# Editing an antibody against a heptose phosphatase

The binder covers a surface made of a strand near the target's N-terminus, a helical stretch and neighboring loops. The target is D,D-heptose 1,7-bisphosphate phosphatase from Pseudomonadota, and the binder is an antibody Fv. All structures and outcomes here are computed, not measured.

Target sequence: MKYRFIFTKRSENPIKAAFLDRDGVINIDHAYVGNRSNFEFIPGAIEGIRLLRDKGFVPVIVTNQSGIGRAKYSLHEFSELTFWMAGVLEASGAAIGALYFCPHHPTGAFAPYLKACTCRKPEPGMILAAAQDLNIDPAASVIIGDKCSDIEAGARAGVPRRILVKKDGTHPFPDCSTEHETADNLLSAAKLL

Starting design: VH: DVKLVESGGGLVKLGGSLKLSCAASGFTFSDYTMSWVRQTPEKRLELVATIYYYDRWIYHPDTMKGRFTISRDNAKNTLYLQMSSLKSEDTALYYCARGAKSYYGVFDYWGQGTTLTVSS VL: DVVMTQTPLSLPVSLGDPASISCRSSQSFASPKFGSYLHWYLQKPGQSPKLLIYKLSDRFSGVPDKFSGSGSGTDFTLKISRVEAEDQGVYFCSQDVDFPYTFGGGTKLEIK

The two are predicted to dock like this:
Amino acid sequence: MKYRFIFTKRSENPIKAAFLDRDGVINIDHAYVGNRSNFEFIPGAIEGIRLLRDKGFVPVIVTNQSGIGRAKYSLHEFSELTFWMAGVLEASGAAIGALYFCPHHPTGAFAPYLKACTCRKPEPGMILAAAQDLNIDPAASVIIGDKCSDIEAGARAGVPRRILVKKDGTHPFPDCSTEHETADNLLSAAKLL
Amino acid sequence: DVKLVESGGGLVKLGGSLKLSCAASGFTFSDYTMSWVRQTPEKRLELVATIYYYDRWIYHPDTMKGRFTISRDNAKNTLYLQMSSLKSEDTALYYCARGAKSYYGVFDYWGQGTTLTVSS
Amino acid sequence: DVVMTQTPLSLPVSLGDPASISCRSSQSFASPKFGSYLHWYLQKPGQSPKLLIYKLSDRFSGVPDKFSGSGSGTDFTLKISRVEAEDQGVYFCSQDVDFPYTFGGGTKLEIK
């Protein structure tokens, strides 16, 4: 998996992760958020990540970023945003262990991102890559997302606790037939754990 | 003047380990993305690893397969490459390279390189 | 990975003549929203590579205006208007459109 930024060393012993969607969970989903000018933390998101860390989870972001493949922002712009966001989170005691992203889309992207891949959620590829890279036990982990594709990716990766949250903390839950728990937002989800 | 000086190369047996260093001067080291680029005996250039100015690293998912670890010490203005499980194809001249600001896939300054030879 | 193919592999040129080096990518760089992701380096004999041209056509600091880069899609060209002895070496193209960033195989330019 080449679309990743790793901020922590691989543990010798298995660890547990909180797999987090970015858009609609950590930041307001303004569609195609690829630079700092469009990035706005959801109220309580930083506190939620801090609480996950306090409960022994390593936060790992797993995000579909078809905006790269659709030329809405560049890989460079996304990388700069990611490093800024990771720095803000670290300064706030809410450091993340890694970020995995999928720039692909099967029909609406330019080469080299035009393809049906195994990393775009609901495919589990980002979660499985993180598990291998960081020595994460998926069976001890949780996934938190605002879309059914997040829940399904978690299920396919063997993550037993799957928490569906409201997009931006405010929008109605999407339809999702895959077994899950619910919470209003990231902080509320963290409190259930 | 921007200066990058690699060291730590040498002769290493198959399966062995070695740590490369790159001493940087003439610029604010912590502001720049840094990379290792190697040149094979066939003169081909390959990106080995990149570490962002945030003091974190990216593995390329690539031919290195987790055998190499890039790191930096901003207080010492030093870039490192820890290599393990060395193979004959790792024989190369290893360059330290600085990423241009805002275009860190563009390597604006390179060191002189340090040679790694992997022998059976 | 994006494969960069350079032609020719060897380019003998008479002193004072123009030269042209081709670089072809395995995937198109055509994105109307982004600048070029194609760069050029020169490695003179016994030296490390040095940045020559970045973002397709921008000359790096201190690079003479006899060097020009152009191209689009999959096909890119470096031109040298008048070749001098100090221009000898191996020219490499590179791309940063996708991870991992990759280099062409090189074109050796020499005075015949």

Numbering runs sequentially along each chain. Binder residues are marked heavy or light; all others are the target's. Each trial is compared with the working design, the best so far.

## Light Asp98→Leu

Is light Asp98→Leu a predicted upgrade or downgrade? A large downgrade. In CDR-L3, the aspartate forms a salt bridge with Lys2, hydrogen-bonds to Tyr3 and packs against Tyr3, Pro112 and Tyr113. Leucine has a similar shape but no charge, and the variant finds no reliable pose.

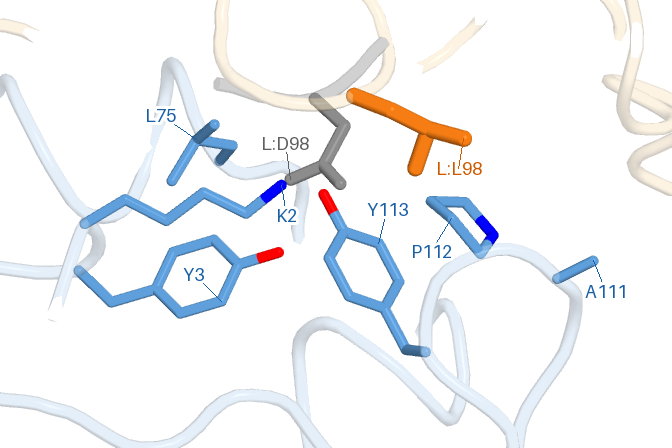
Light Asp98→Leu near Lys2, Tyr3 and Tyr113, overlaid on the earlier pose, with the old side chain gray, the new one orange and target residues blue. These views use one predicted model apiece and draw its polar contacts as dashes; some don't hold up in repeat predictions, and the text doesn't count them.

## Light Phe34→Gly

Should light Phe34→Gly improve, impair or maintain binding? It likely maintains it. The CDR-L1 ring lies against Ala71, Tyr73, Ser74 and Phe110, while glycine makes no lasting contact. Light Val97 picks up Phe110, perhaps compensating. The edit is not kept.

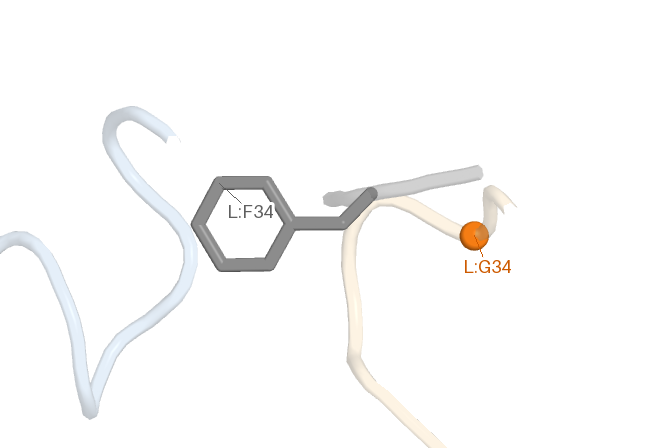
Light Phe34→Gly, with the old binder overlaid on the new pose and no target residue near enough to draw.

## Light Asp98→Trp

Does light Asp98→Trp gain or lose predicted affinity? It loses heavily, with no dependable pose. A large ring offers packing surface but cannot replace the salt bridge to Lys2, and it may crowd the site.

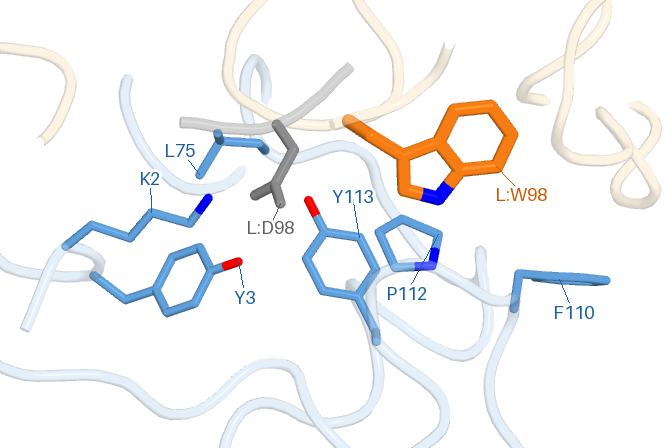
Light Asp98→Trp near Lys2, Tyr3, Pro112 and Tyr113.

## Heavy Tyr103→Ser

How does heavy Tyr103→Ser rate for binding? Beneficial, most likely, and it joins the working design. The CDR-H3 tyrosine has no stable contact, and serine only grazes His76. Heavy Asp62 gains a hydrogen bond to the Met1 backbone, while light Ser31 leaves Phe110. These contacts do not clearly explain the gain.

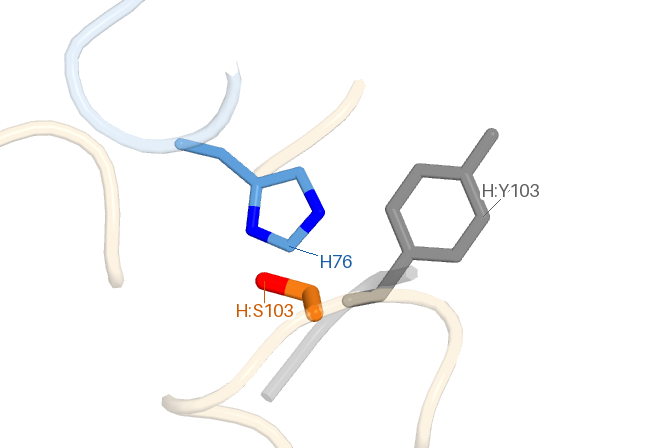
Heavy Tyr103→Ser beside His76.

## Light Asp98→Met

Is light Asp98→Met expected to be an upgrade or a downgrade? A steep downgrade. The aspartate now hydrogen-bonds to Tyr113 as well as Tyr3. Methionine is flexible yet gives no trustworthy pose, suggesting that polar bonding matters here beyond fit alone.

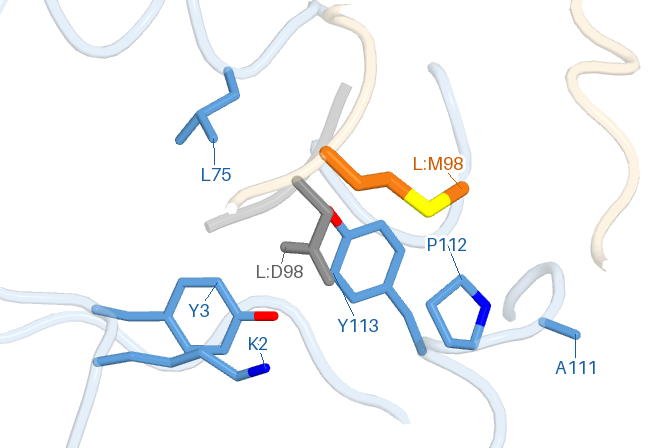
Light Asp98→Met near Lys2, Tyr3 and Tyr113.

## Heavy Tyr52→Arg

Will heavy Tyr52→Arg improve, impair or maintain modelled binding? It likely impairs it. This CDR-H2 tyrosine packs against Phe5 and Phe83. Arginine keeps Phe83 and adds a salt bridge to Glu80, but loses Phe5. The new charge pair apparently cannot repay the lost aromatic packing.

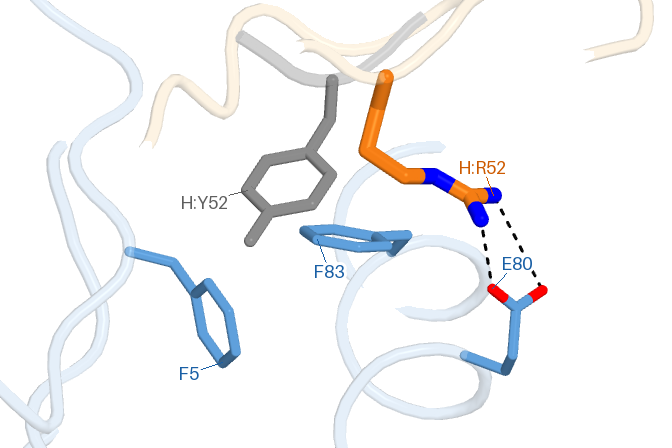
Heavy Tyr52→Arg with Phe5, Glu80 and Phe83.

## Heavy Arg56→Val

Does heavy Arg56→Val gain or lose computed affinity? It loses affinity. Both side chains touch Phe7 from CDR-H2, but only arginine forms a salt bridge with Glu90, the probable source of the difference.

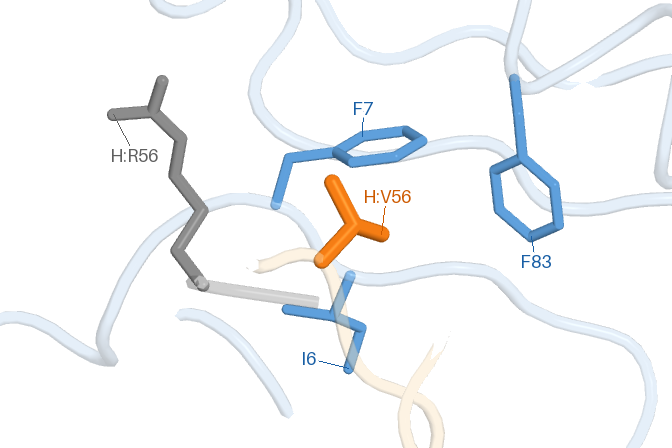
Heavy Arg56→Val near Ile6, Phe7 and Phe83, with the old binder overlaid on the new pose.

## Heavy Tyr52→Leu

How does heavy Tyr52→Leu rate for binding? Harmful, most likely. Like arginine, leucine holds Phe83 and loses Phe5. Greasiness alone seems insufficient where tyrosine's broad ring spans both phenylalanines.

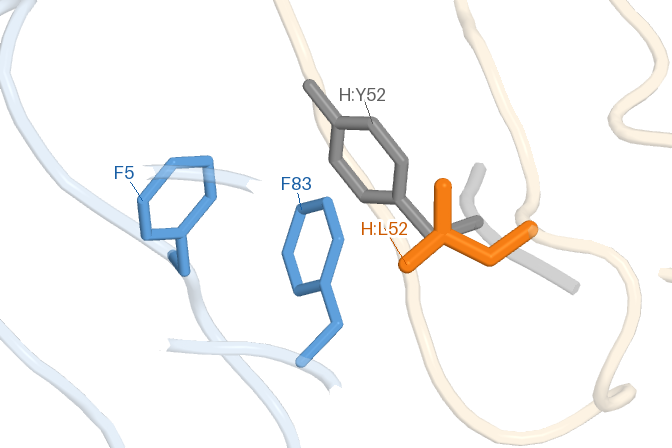
Heavy Tyr52→Leu with Phe5 and Phe83.

## Heavy Tyr53→Ile / heavy Trp57→Tyr / light Asp98→Met

Is heavy Tyr53→Ile / heavy Trp57→Tyr / light Asp98→Met a predicted upgrade or downgrade? A major downgrade. Beforehand, heavy Tyr53 rests on Phe83 and heavy Trp57 brushes Ile6 and Phe7; afterward, no pose is reliable. The light-chain edit does this on its own, so the heavy edits cannot be judged.

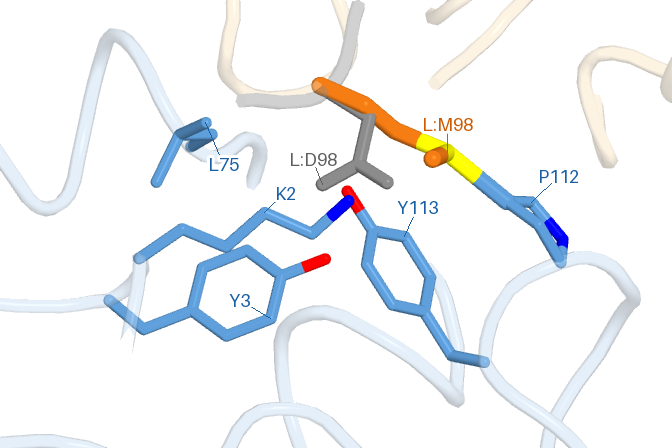
Light Asp98→Met near Lys2, Tyr3, Pro112 and Tyr113.

## Light Asp98→Ile

Should light Asp98→Ile improve, impair or maintain binding? It likely impairs it severely, leaving the pose uncertain. Branched, flexible and aromatic hydrophobes all fare alike here, which points to the carboxylate's bonds with Lys2, Tyr3 and Tyr113.

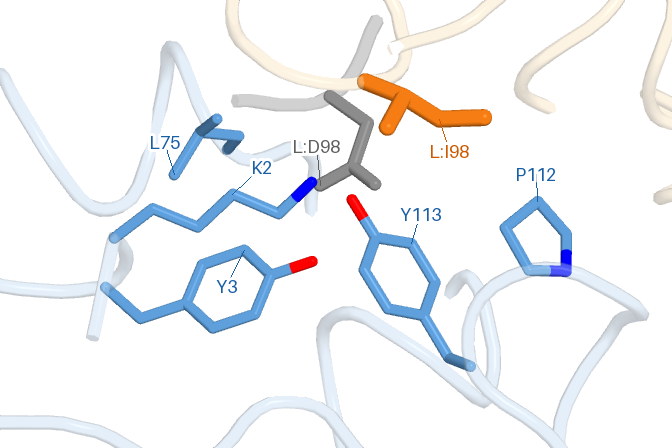
Light Asp98→Ile near Lys2, Tyr3 and Tyr113.

## Heavy Trp57→Val / light Phe34→Tyr / light Tyr37→Gln

Does heavy Trp57→Val / light Phe34→Tyr / light Tyr37→Gln gain or lose predicted affinity? It gains, and all three edits carry forward. Heavy Val57 packs against Phe7 and Phe83, where tryptophan only skimmed Ile6 and Phe7. Light Phe34 has no persistent contact in the working design, whereas tyrosine hydrogen-bonds to the Ile68 backbone and meets Ala71, Phe110 and Tyr113. Light position 37 grazes Ser74 either way. No single edit can take the credit.

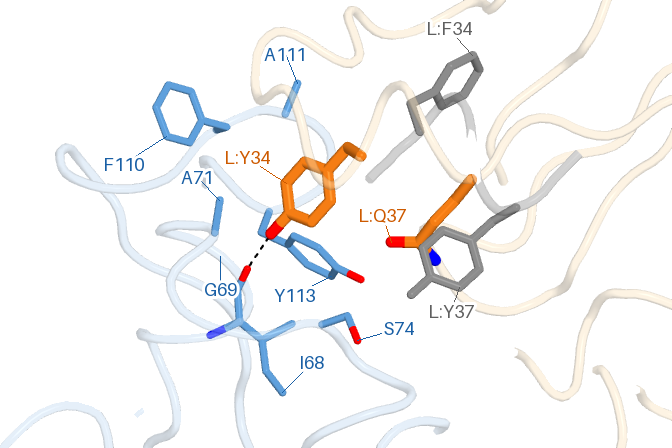
Light Phe34→Tyr / light Tyr37→Gln near Ile68, Ala71, Ser74, Phe110 and Tyr113.

## Heavy Tyr59→Leu

How does heavy Tyr59→Leu rate for binding? Beneficial, most likely, and it is kept. The CDR-H2 tyrosine scarcely reaches Lys2, while leucine packs against Arg4 and Ile6. A compact hydrophobe may sit better along this strand. Heavy Tyr104 also gains a backbone hydrogen bond to His76.

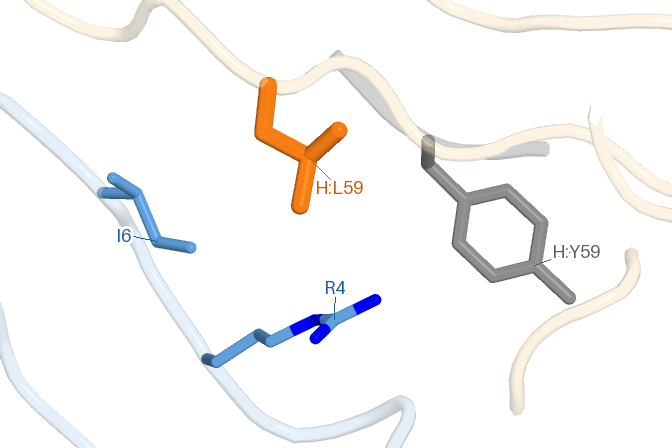
Heavy Tyr59→Leu with Arg4 and Ile6, with the old binder overlaid on the new pose.

## Light Tyr34→Ala

Is light Tyr34→Ala a predicted upgrade or downgrade? Neither; it is a sideways move and is not kept. Alanine retains Phe110 but gives up Ala71, Tyr113 and hydrogen bonds to the Ile68 and Gly69 backbones. As with glycine earlier, light Val97 picks up Phe110. A ring here seems dispensable, however well connected it looks.

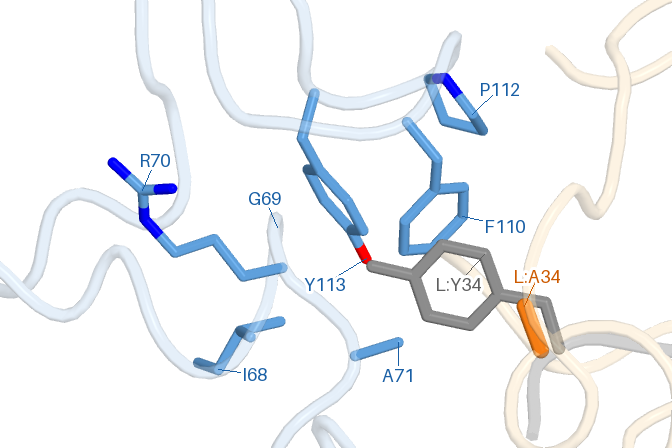
Light Tyr34→Ala near Ile68, Gly69, Ala71, Phe110 and Tyr113.

## Heavy Tyr54→Lys

Will heavy Tyr54→Lys improve, impair or maintain modelled binding? It likely impairs it sharply. The CDR-H2 tyrosine lies against Phe7, Phe83 and Ala86 and hydrogen-bonds to the Gly87 backbone. Lysine merely brushes Gly87, and heavy Ile58 loses its hold on Ile6. The ring probably both fills this hydrophobic patch and steadies the loop.

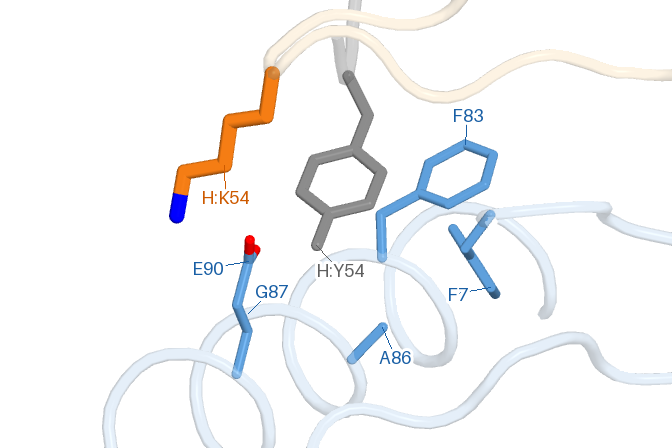
Heavy Tyr54→Lys with Phe7, Phe83, Ala86, Gly87 and Glu90.

## Heavy Ile58→Glu

Does heavy Ile58→Glu gain or lose computed affinity? It loses a great deal. Isoleucine pairs backbone to backbone with Ile6 and packs along Ile6, Phe7, Thr8 and Lys9. Glutamate keeps none of this, and heavy Leu59 leaves Arg4 and Ile6. A charge here seems to pull CDR-H2 off the strand.

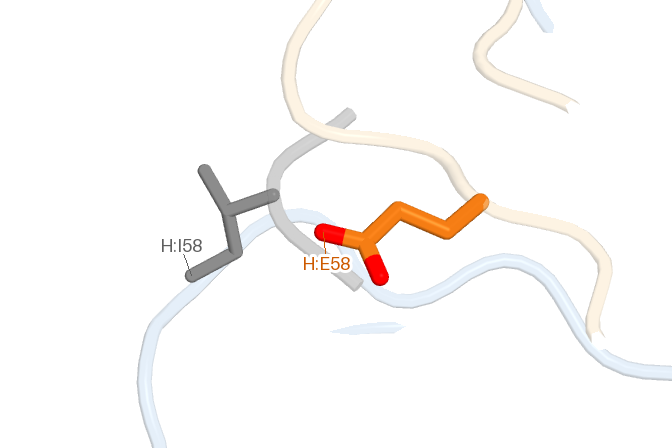
Heavy Ile58→Glu, with the old binder overlaid on the new pose and no target residue near enough to draw.

## Heavy Tyr53→Val / heavy Arg56→Gln / light Val97→Thr

How does heavy Tyr53→Val / heavy Arg56→Gln / light Val97→Thr rate for binding? Very harmful, most likely. Heavy Val53 loses the tyrosine's hydrogen bond to Glu80 and its packing on Glu80 and Phe83. Heavy Gln56 touches Phe7 but forfeits the Glu90 salt bridge. Light Thr97 keeps the backbone bond to Tyr113 but loses Pro112. The blame cannot be apportioned, though the lost salt bridge echoes heavy Arg56→Val.

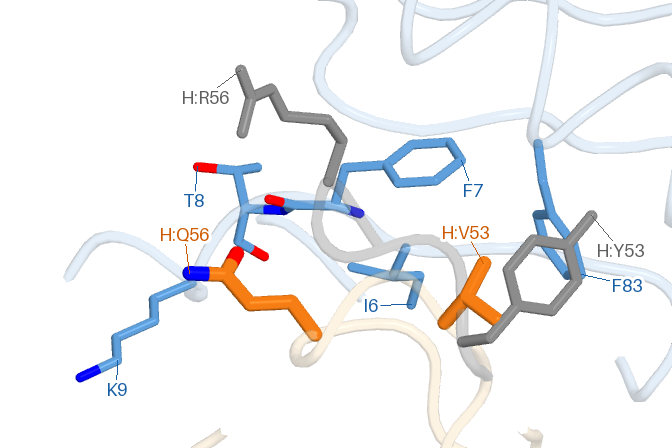
Heavy Arg56→Gln / heavy Tyr53→Val near Ile6, Phe7 and Phe83, with the old binder overlaid on the new pose.

## The final design

The best design carries heavy Tyr103→Ser / heavy Trp57→Val / heavy Tyr59→Leu / light Phe34→Tyr / light Tyr37→Gln. It is predicted to bind far better than the start, with a confidently modelled interface.

Final design: VH: DVKLVESGGGLVKLGGSLKLSCAASGFTFSDYTMSWVRQTPEKRLELVATIYYYDRVILHPDTMKGRFTISRDNAKNTLYLQMSSLKSEDTALYYCARGAKSSYGVFDYWGQGTTLTVSS VL: DVVMTQTPLSLPVSLGDPASISCRSSQSFASPKYGSQLHWYLQKPGQSPKLLIYKLSDRFSGVPDKFSGSGSGTDFTLKISRVEAEDQGVYFCSQDVDFPYTFGGGTKLEIK

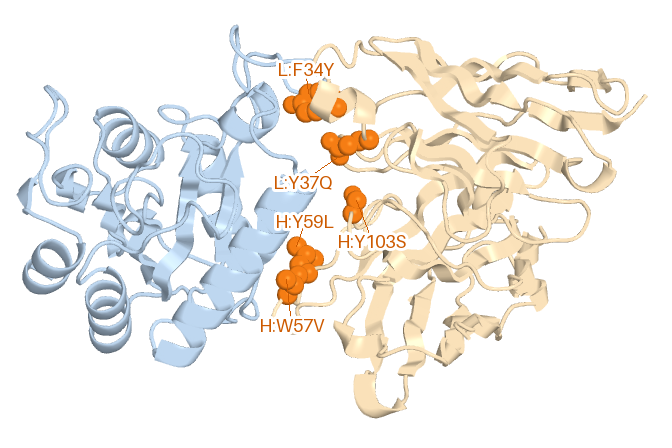
The final complex, target pale blue and binder pale orange, with side chains that differ from the start as orange spheres.

## What this target wants

The predictions favor aspartate at light 98, facing Lys2, Tyr3 and Tyr113, and arginine at heavy 56, facing Glu90. They favor tyrosines at heavy 52 and 54 over the patch formed by Phe5, Phe7 and Phe83, and compact hydrophobes at heavy 58 and 59 along the N-terminal strand. Serine is preferred to tyrosine at heavy 103, while light 34 tolerates small or aromatic residues. Heavy Tyr53 and Val57 make plausible contacts but are never tested alone.

The predictions warn against hydrophobes at light 98, removing the charge at heavy 56, and replacing the packing side chains at heavy 52, 54 or 58 with charged ones.